# Antibody variants against the ribonuclease E inhibitor RraB

The target is the ribonuclease E inhibitor RraB from Bacillaceae: MFFKKRKFPRDEDGDVLHALDKYGCDFSVEQTVEFVIDVPNEISGIQVLEVLKTEGYRCELDHDEEEEMWTVYCFNDMMLTYEGIVEIQNKLRDLVHPLDGEIDGWGVGLEE

The starting Fv, with heavy (HC) and light (LC) chains each numbered sequentially: VH: QITLKESGPTLVKPTQTLTLTCTFSGFSLSESRVVASWIRQPPGKALEWLASIFHTNQKAYNPSLKSRLTVTKDTSKNQVVLTMTNMDPVDTATYYCAREDDGNPLYWGQGTLVTVSS VL: DIQMTQSPSSLSTSVGDRVTITCRASQDIDDDLAWYQQKPGKAPKLLIYDADTLESGVASRFSGSGSGTDFTFTISSLQPEDVATYFCQQNDRFPFTFGQGTKLEIK

Predicted complex (target, then binder):
């Protein structure tokens, strides 16, 4: 009996990359990766937007009035690699954490 | 003990939008490696995978139903929400939420029967 | 989508008998196959994953084998509490799909 080999580390980001492989994601081309940043209020959201835009990221602030949630979406076109995903999240975290921003993950759209 | 519970309407009319909520107990959606899924079973028929959402907010939808499905999570409420638009009588089924491990649902809710009828 | 076809669709046999259920995938899924038990009015329960690995807490009379496209589920000695419907499910490629089920009854 052979265990199935896994291409990615067994952690939060590696699990998503492993699943994307099963979901038919094309790793040979750049993907638009959406990073999700939770912020506690509009003021923090605007501050996060300005910091990330100054660093050259494309981002948007969203407010879910029903859930009283504020979210900054940060978009990056990149090759999907474990090292790249970890690196971007660490950079974003350092930029947003002083403004009460918290990374809540990332994703890509899947084509059929 | 890990438990999942589906909540929402049990009767909807054709063309209406179904919204179902899954509430998780015994673990947090903010914990690493959590994958939540929605799976339905029409009476007397095979189970059908609808959608999955990861702790990182990555989402996946069954391609045959993608235009009708939206899955979201609210970590603060420990909830996952499924929305399915334009309901039809053929969508009558028991809807389950589940926590999966590498594509295998391990923990299941009790299920909620949703009947779509005039 | 990968189609999963089970055989037989129903089975009636005696306590103590060996039960065999087969599942065929429409394409090669390596060992990415699971078996579930479902009793009336209840959610499915995972018994076996990766074709042959028994889930924790599951009785040792349950077993699985196979790889590629042809898989077998076995109950070595049928017990009264094993009356249920059994499904296979592939997790090799999304959407993850289920067999139509085999209804197991006791004579």
């Amino acid at each position: 009996m052979f265990f199935k080999k896994r291409k990615f580390p067994r952690d939060e980001d590696g699990d998503v990359l492993h699943a994307l492989d099963k979901y038919g994601c094309d790793f040979s081309v750049e993907q638009t990766v959406e990073f999700v940043i939770d912020v506690p209020n509009e003021i923090s959201g605007i501050q996060v937007l300005e910091v990330l835009k100054t660093e050259g990221y494309r981002c948007e602030l969203d407010h879910d009035e029903e859930e009283e949630m504020w979210t900054v979406y940060c978009f990056n076109d990149m090759m999907l690699t474990y090292e790249g995903i970890v690196e971007i999240q660490n950079k974003l975290r350092d930029l947003v954490h002083p403004l009460d921003g918290e990374i809540d993950g990332w994703g890509v759209g899947l084509e059929e | 003990q890990i438990t999942l519970k589906e909540s929402g309407p049990t009767l909807v009319k054709p063309t209406q939008t179904l919204t179902l909520t899954c509430t998780f107990s015994g673990f947090s959606l903010s914990e690493s490696r959590v994958v939540a899924s929605w799976i339905r079973q029409p009476p007397g028929k095979a189970l059908e995978w609808l959608a999955s959402i990861f702790h990182t907010n990555q989402k996946a939808y069954n391609p045959s139903l993608k235009s009708r499905l939206t899955v979201t999570k609210d970590t603060s409420k420990n909830q996952v929400v499924l929305t399915m638009t334009n309901m039809d009588p053929v969508d009558t089924a028991t809807y389950y939420c589940a926590r999966e491990d590498d594509g295998n649902p391990l923990y299941w809710g009790q299920g909620t029967l949703v009947t779509v009828s005039s | 989508d990968i189609q999963m076809t089970q055989s037989p669709s129903s089975l009636s046999t005696s306590v103590g008998d060996r039960v065999t259920i087969t599942c065929r995938a429409s394409q090669d899924i390596d060992d990415d196959l699971a078996w579930y038990q479902q009793k009336p009015g209840k959610a499915p329960k995972l018994l076996i994953y990766d074709a042959d690995t028994l889930e924790s807490g599951v009785a040792s009379r349950f077993s699985g084998s196979g790889s590629g496209t042809d898989f077998t589920f076995t109950i070595s000695s049928l017990q009264p509490e094993d009356v249920a419907t059994y499904f296979c499910q592939q997790n090799d490629r999304f959407p993850f799909t289920f067999g139509q089920g085999t209804k197991l009854e006791i004579k």

All structures and binding outcomes here are computed, and none has been tested by experiment.

## HC D102->W and LC F94->Q

Problem: Does predicted binding survive HC D102->W and LC F94->Q intact?

Solution: No, it weakens. In the starting design, our template, HC D102 hydrogen-bonds to target H18 and salt-bridges target K22, while LC F94 rests against target Y23. Losing either charge or ring could matter, but the mutant cannot be placed reliably enough to tell.

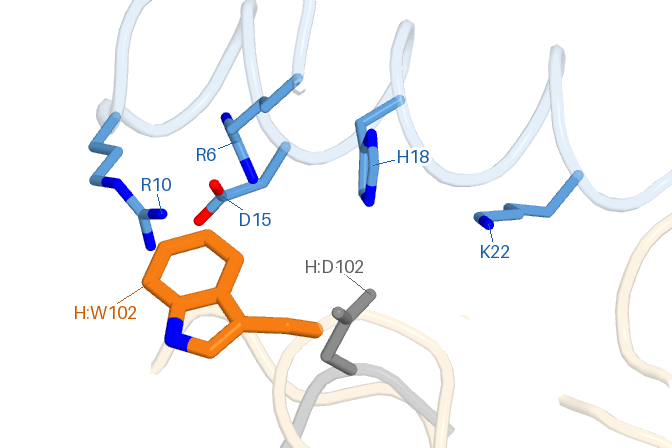
HC D102->W near target R6, R10, D15, H18 and K22, with the old side chain gray, the new orange and target residues blue. In every panel, a dashed line is a polar contact in that particular model; the discussion ignores those that don't recur across predictions.

## LC D92->L

Problem: Is the predicted effect of LC D92->L on affinity positive, negative, or null?

Solution: Essentially null. Leucine gives up a salt bridge to target K4 and only grazes target K22, suggesting that the bridge contributes little.

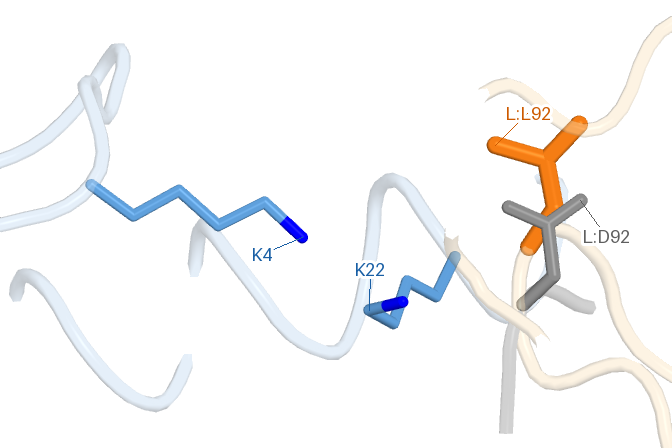
LC D92->L near target K4 and K22.

## HC S32->K and HC A60->S

Problem: Which way do HC S32->K and HC A60->S shift predicted affinity?

Solution: Downward. HC S32 has no lasting contact, while HC A60 touches target Y23. Polar serine may suit that ring less, but without a dependable model of the complex, neither change can be blamed.

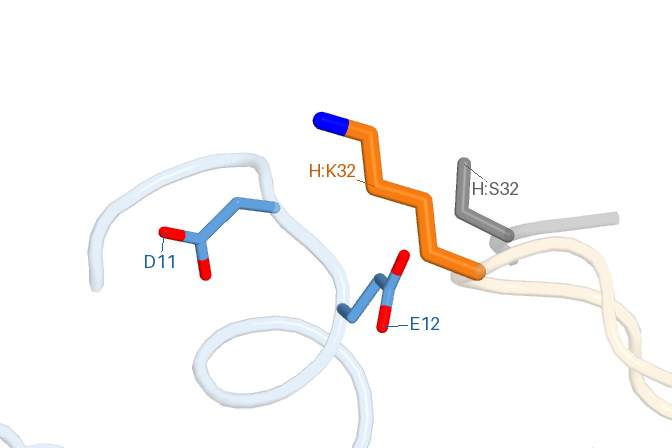
HC S32->K, overlaid on the template's pose, near target D11 and E12.

## HC D102->E and LC N91->Q

Problem: Would a mutant with HC D102->E and LC N91->Q be expected to bind more weakly than the template, or more strongly?

Solution: Probably neither. The binder shifts, and the longer acid trades target H18 and K22 for salt bridges to target R6 and R10, perhaps offset by repulsion from target D15. LC Q91 keeps the backbone hydrogen bond to target K22. The template stays.

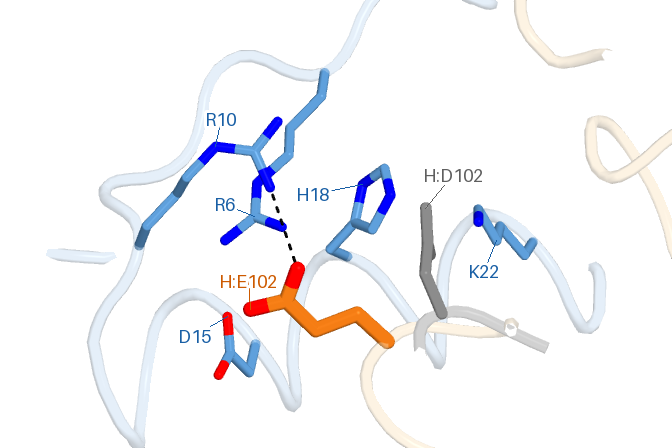
HC D102->E among target R6, R10, D15, H18 and K22.

## HC H55->S

Problem: Were the binder to carry HC H55->S, how would it fare against the template?

Solution: Far better, by prediction. This CDR-H2 histidine merely leans on target E12, whereas serine hydrogen-bonds to it. HC R33 and T56 also gain contact with that glutamate, although HC S52 loses its bond to target Y23. A small donor plausibly lets the loops settle around the acid. This mutant becomes the template.

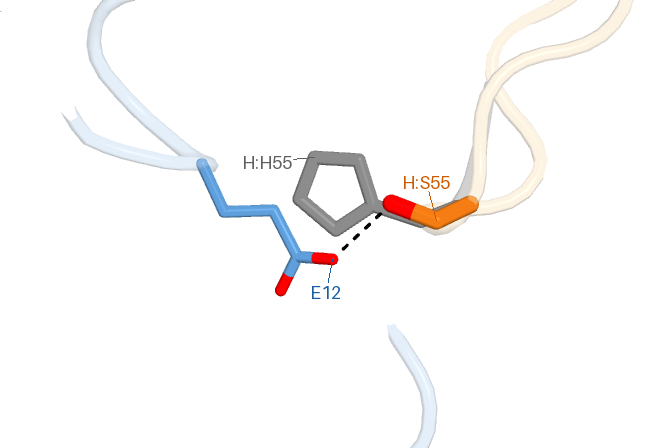
HC H55->S beside target E12.

## LC D32->E and LC D92->E

Problem: Is the binder predicted to be worse after LC D32->E and LC D92->E?

Solution: No, about the same. In the new template, both aspartates only skim target lysines. LC E32 reaches a salt bridge with target K22, to no evident benefit, while LC E92 remains marginal.

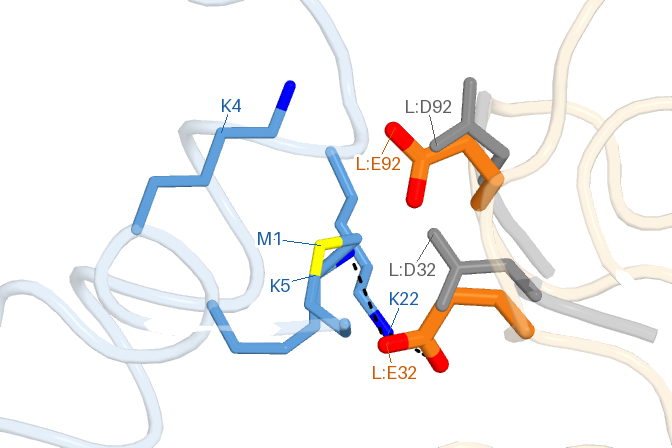
LC D32->E and D92->E near target M1, K4, K5 and K22.

## LC T53->S

Problem: Does modelled binding survive LC T53->S intact?

Solution: Yes, intact. Neither side chain at this CDR-L2 position engages the target consistently, so the methyl group seems dispensable.

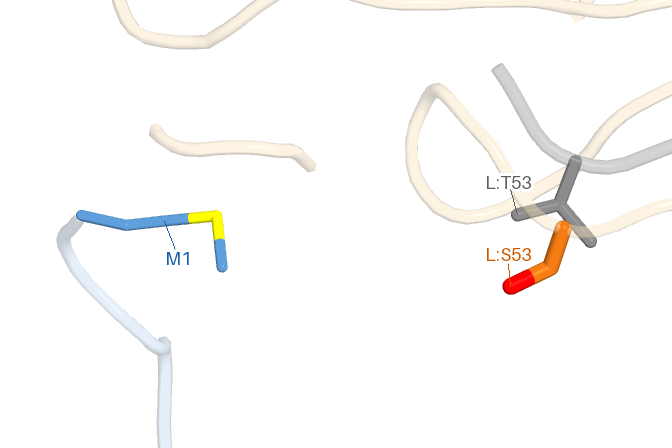
LC T53->S with target M1.

## LC D92->E

Problem: Is the computed effect of LC D92->E alone positive, negative, or null?

Solution: Roughly null. Either acid only brushes target K22. Together with the leucine mutant, this suggests a tolerant CDR-L3 position.

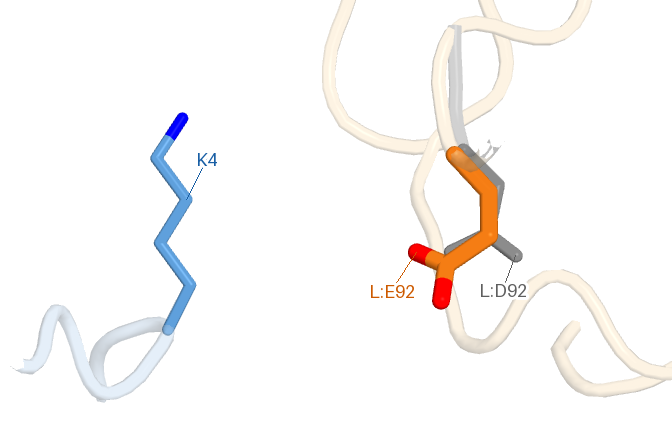
LC D92->E with target K4.

## HC R33->L and LC F94->R

Problem: In which direction do HC R33->L and LC F94->R move expected affinity?

Solution: Downward. HC R33, in CDR-H1, salt-bridges target D15 and hydrogen-bonds to the target R10 backbone; leucine offers only packing against target D15 and V16. LC R94 gains bonds to the target Y23 and L110 backbones, but the binder moves and HC S55 loses its bond to target E12. The lost polar contacts may explain the drop, though neither change is isolated.

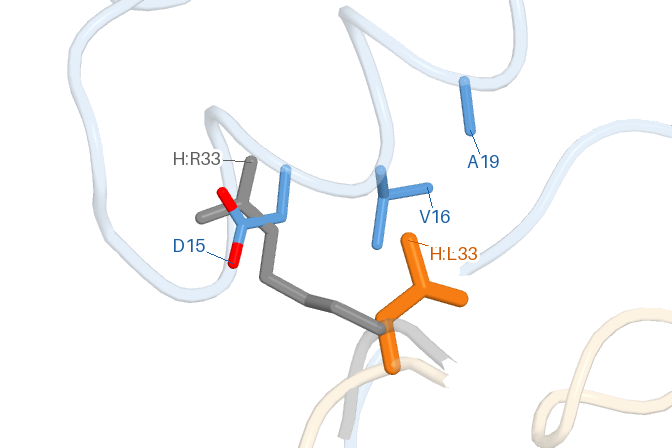
HC R33->L near target D15, V16 and A19, with the template overlaid on the new pose.

## HC N57->G

Problem: Should we expect HC N57->G to give weaker or stronger binding?

Solution: Weaker, most likely. Glycine removes a hydrogen bond to target D104, the binder repositions, and HC R33 loses target R10 and D11. Added flexibility in CDR-H2 may also contribute.

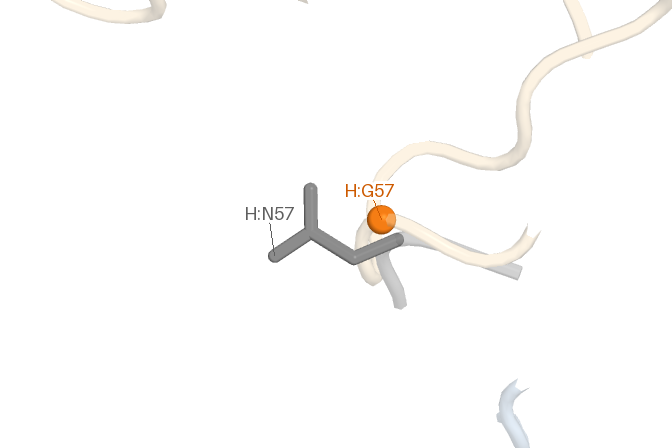
HC N57->G, with the template overlaid on the new pose and no target residue close enough to draw.

## HC R33->Y and HC F54->W

Problem: How would a binder carrying HC R33->Y and HC F54->W compare with the template?

Solution: It is predicted to be far worse. Tyrosine lies against target E12 and V16 but cannot replace the salt bridge to target D15. Tryptophan retains target Y23 yet loses phenylalanine's contacts with target V16 and A19. HC D102 regains target H18 and K22 without rescuing the mutant. Either change, or both, could be responsible.

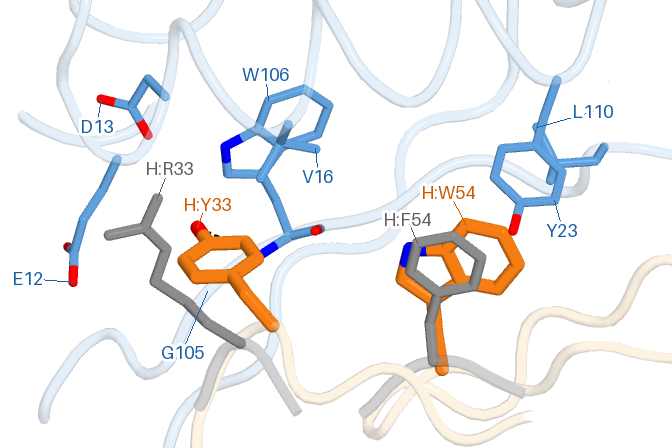
HC R33->Y and F54->W near target E12, V16 and Y23, with the template overlaid on the new pose.

## LC F94->Y and LC F96->Y

Problem: Is predicted binding worse after LC F94->Y and LC F96->Y?

Solution: No, it is better. LC Y94 keeps its backbone bond to target K22 and extends its packing from target Y23 to A19 and K22. LC Y96 exchanges packing on target K22 and Y23 for a hydrogen bond to that lysine. Rings with polar tips seem to suit this partly charged helix, and both changes enter the template, sharing the credit.

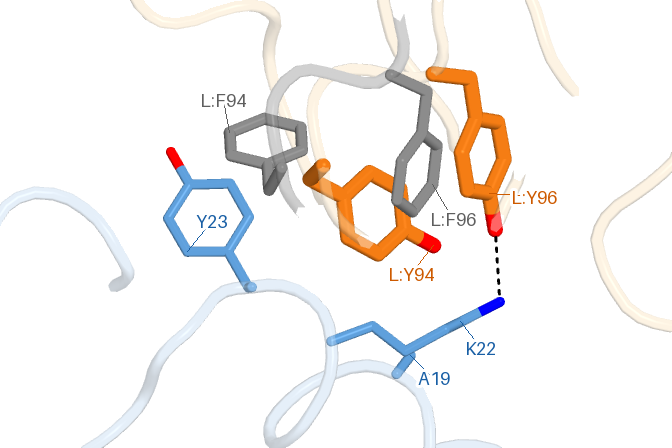
LC F94->Y and F96->Y beside target A19, K22 and Y23.

## HC S55->G

Problem: Does computed binding come through HC S55->G intact?

Solution: No, it weakens. Glycine loses the hydrogen bond to target E12 and scarcely reaches the target. Smallness alone apparently does not explain serine's advantage; its hydroxyl seems to matter.

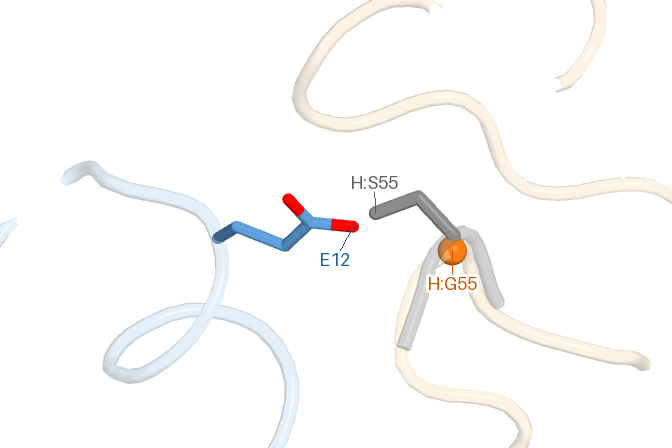
HC S55->G beside target E12.

## HC T56->V

Problem: Is the effect of HC T56->V on predicted affinity positive, negative, or null?

Solution: Negative. Similarly shaped valine preserves packing against target E12, V16 and W106, and the bond between backbones. It lacks the hydroxyl that also bonds to the target W106 backbone, which probably explains the loss.

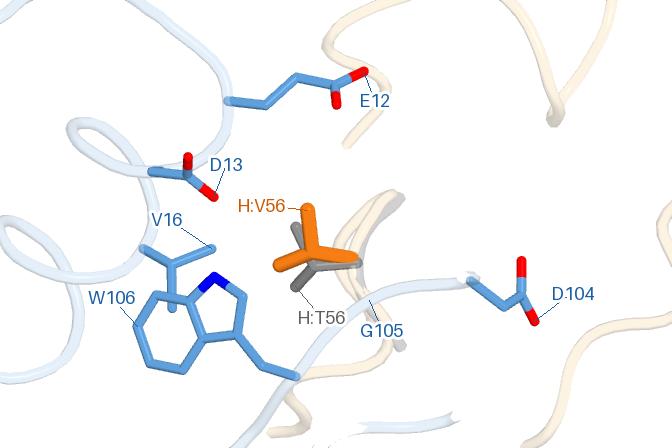
HC T56->V near target E12, V16 and W106.

## HC A60->L

Problem: Which way does HC A60->L shift modelled affinity?

Solution: Upward. Leucine, like alanine, sits against target Y23, and HC Q58 regains a contact with target L20 that lapsed when the LC tyrosines arrived. The larger nonpolar side chain may fill this space better. It joins the template.

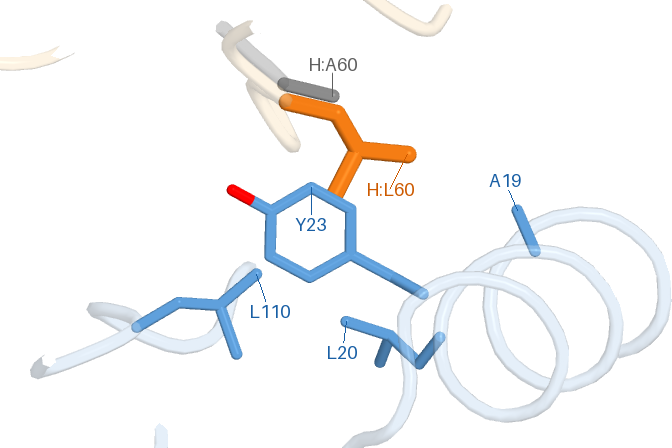
HC A60->L among target A19, L20, Y23 and L110.

## HC Q58->T

Problem: Would HC Q58->T be predicted to weaken or strengthen binding?

Solution: Weaken it, most likely. Glutamine stretches across target V16, L20 and G107 to hydrogen-bond with the target V108 backbone. Threonine keeps only target V16 and bonds to the target W106 backbone instead, while HC T56 loses its side-chain contacts there. It appears too short.

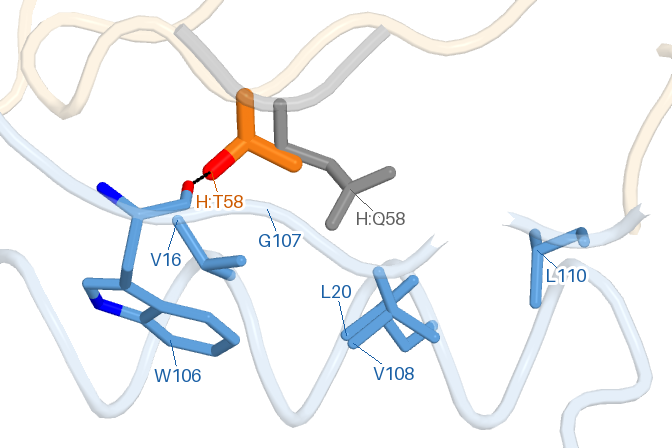
HC Q58->T near target V16, L20, W106 and V108.

## HC Q58->Y and LC D31->E

Problem: With HC Q58->Y and LC D31->E, how would the binder fare against the template?

Solution: Far worse, by prediction. Tyrosine retains glutamine's contacts, and LC E31 reaches target F3 where aspartate had no stable partner. However, HC T56 loses its side-chain hold on target W106, and HC R33 approaches the like-charged target R10. The bulky ring may disturb its neighbors, but the contacts hardly explain so large a drop, and neither change is tested alone.

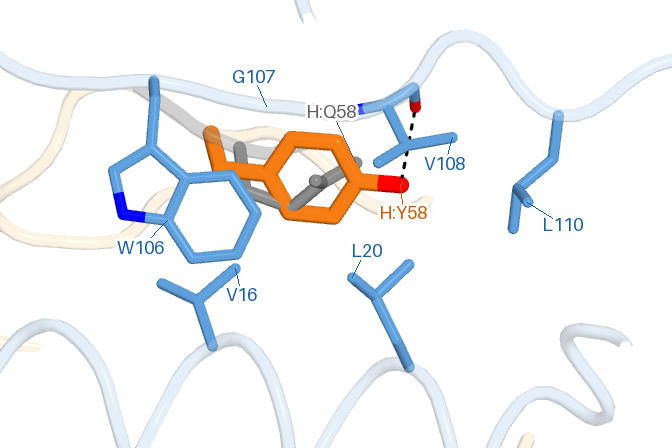
HC Q58->Y near target V16, L20, W106 and V108.

## What RraB wants from a binder

The best design carries HC H55->S, HC A60->L, LC F94->Y and LC F96->Y, and is predicted to bind far better than the start: VH: QITLKESGPTLVKPTQTLTLTCTFSGFSLSESRVVASWIRQPPGKALEWLASIFSTNQKLYNPSLKSRLTVTKDTSKNQVVLTMTNMDPVDTATYYCAREDDGNPLYWGQGTLVTVSS VL: DIQMTQSPSSLSTSVGDRVTITCRASQDIDDDLAWYQQKPGKAPKLLIYDADTLESGVASRFSGSGSGTDFTFTISSLQPEDVATYFCQQNDRYPYTFGQGTKLEIK

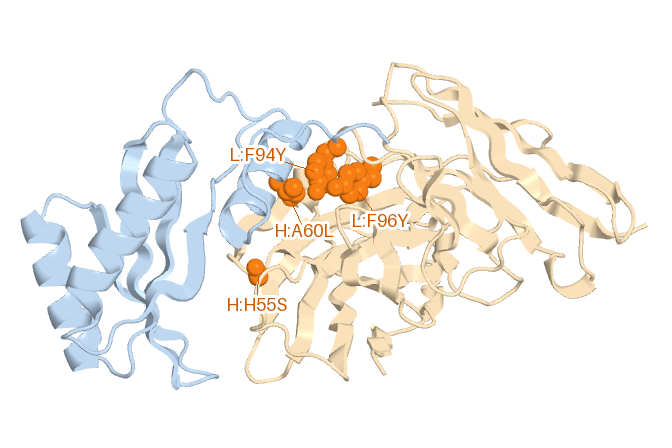
The final complex, with the target pale blue, the binder pale orange and changed side chains as orange spheres.

The predictions favor precise hydrogen bonding from CDR-H2: a small hydroxyl at HC 55 for target E12, threonine at HC 56 for the target W106 backbone, and a long, slender amide at HC 58 for the target V108 backbone. They also prefer asparagine to glycine at HC 57, although its bond is absent from the final model.

Along the target helix from V16 to Y23, they favor leucine at HC 60 and the tyrosine pair at LC 94 and 96, of which only LC Y94 keeps a steady final contact. HC F54 on that helix and HC R33 opposite target D15 look worth retaining, though the evidence comes from paired changes.

Changes at LC 32, 53 and 92 make little predicted difference. The ones to avoid strip hydrogen-bonding groups from HC 55 to 57, or alter the reach of HC 58.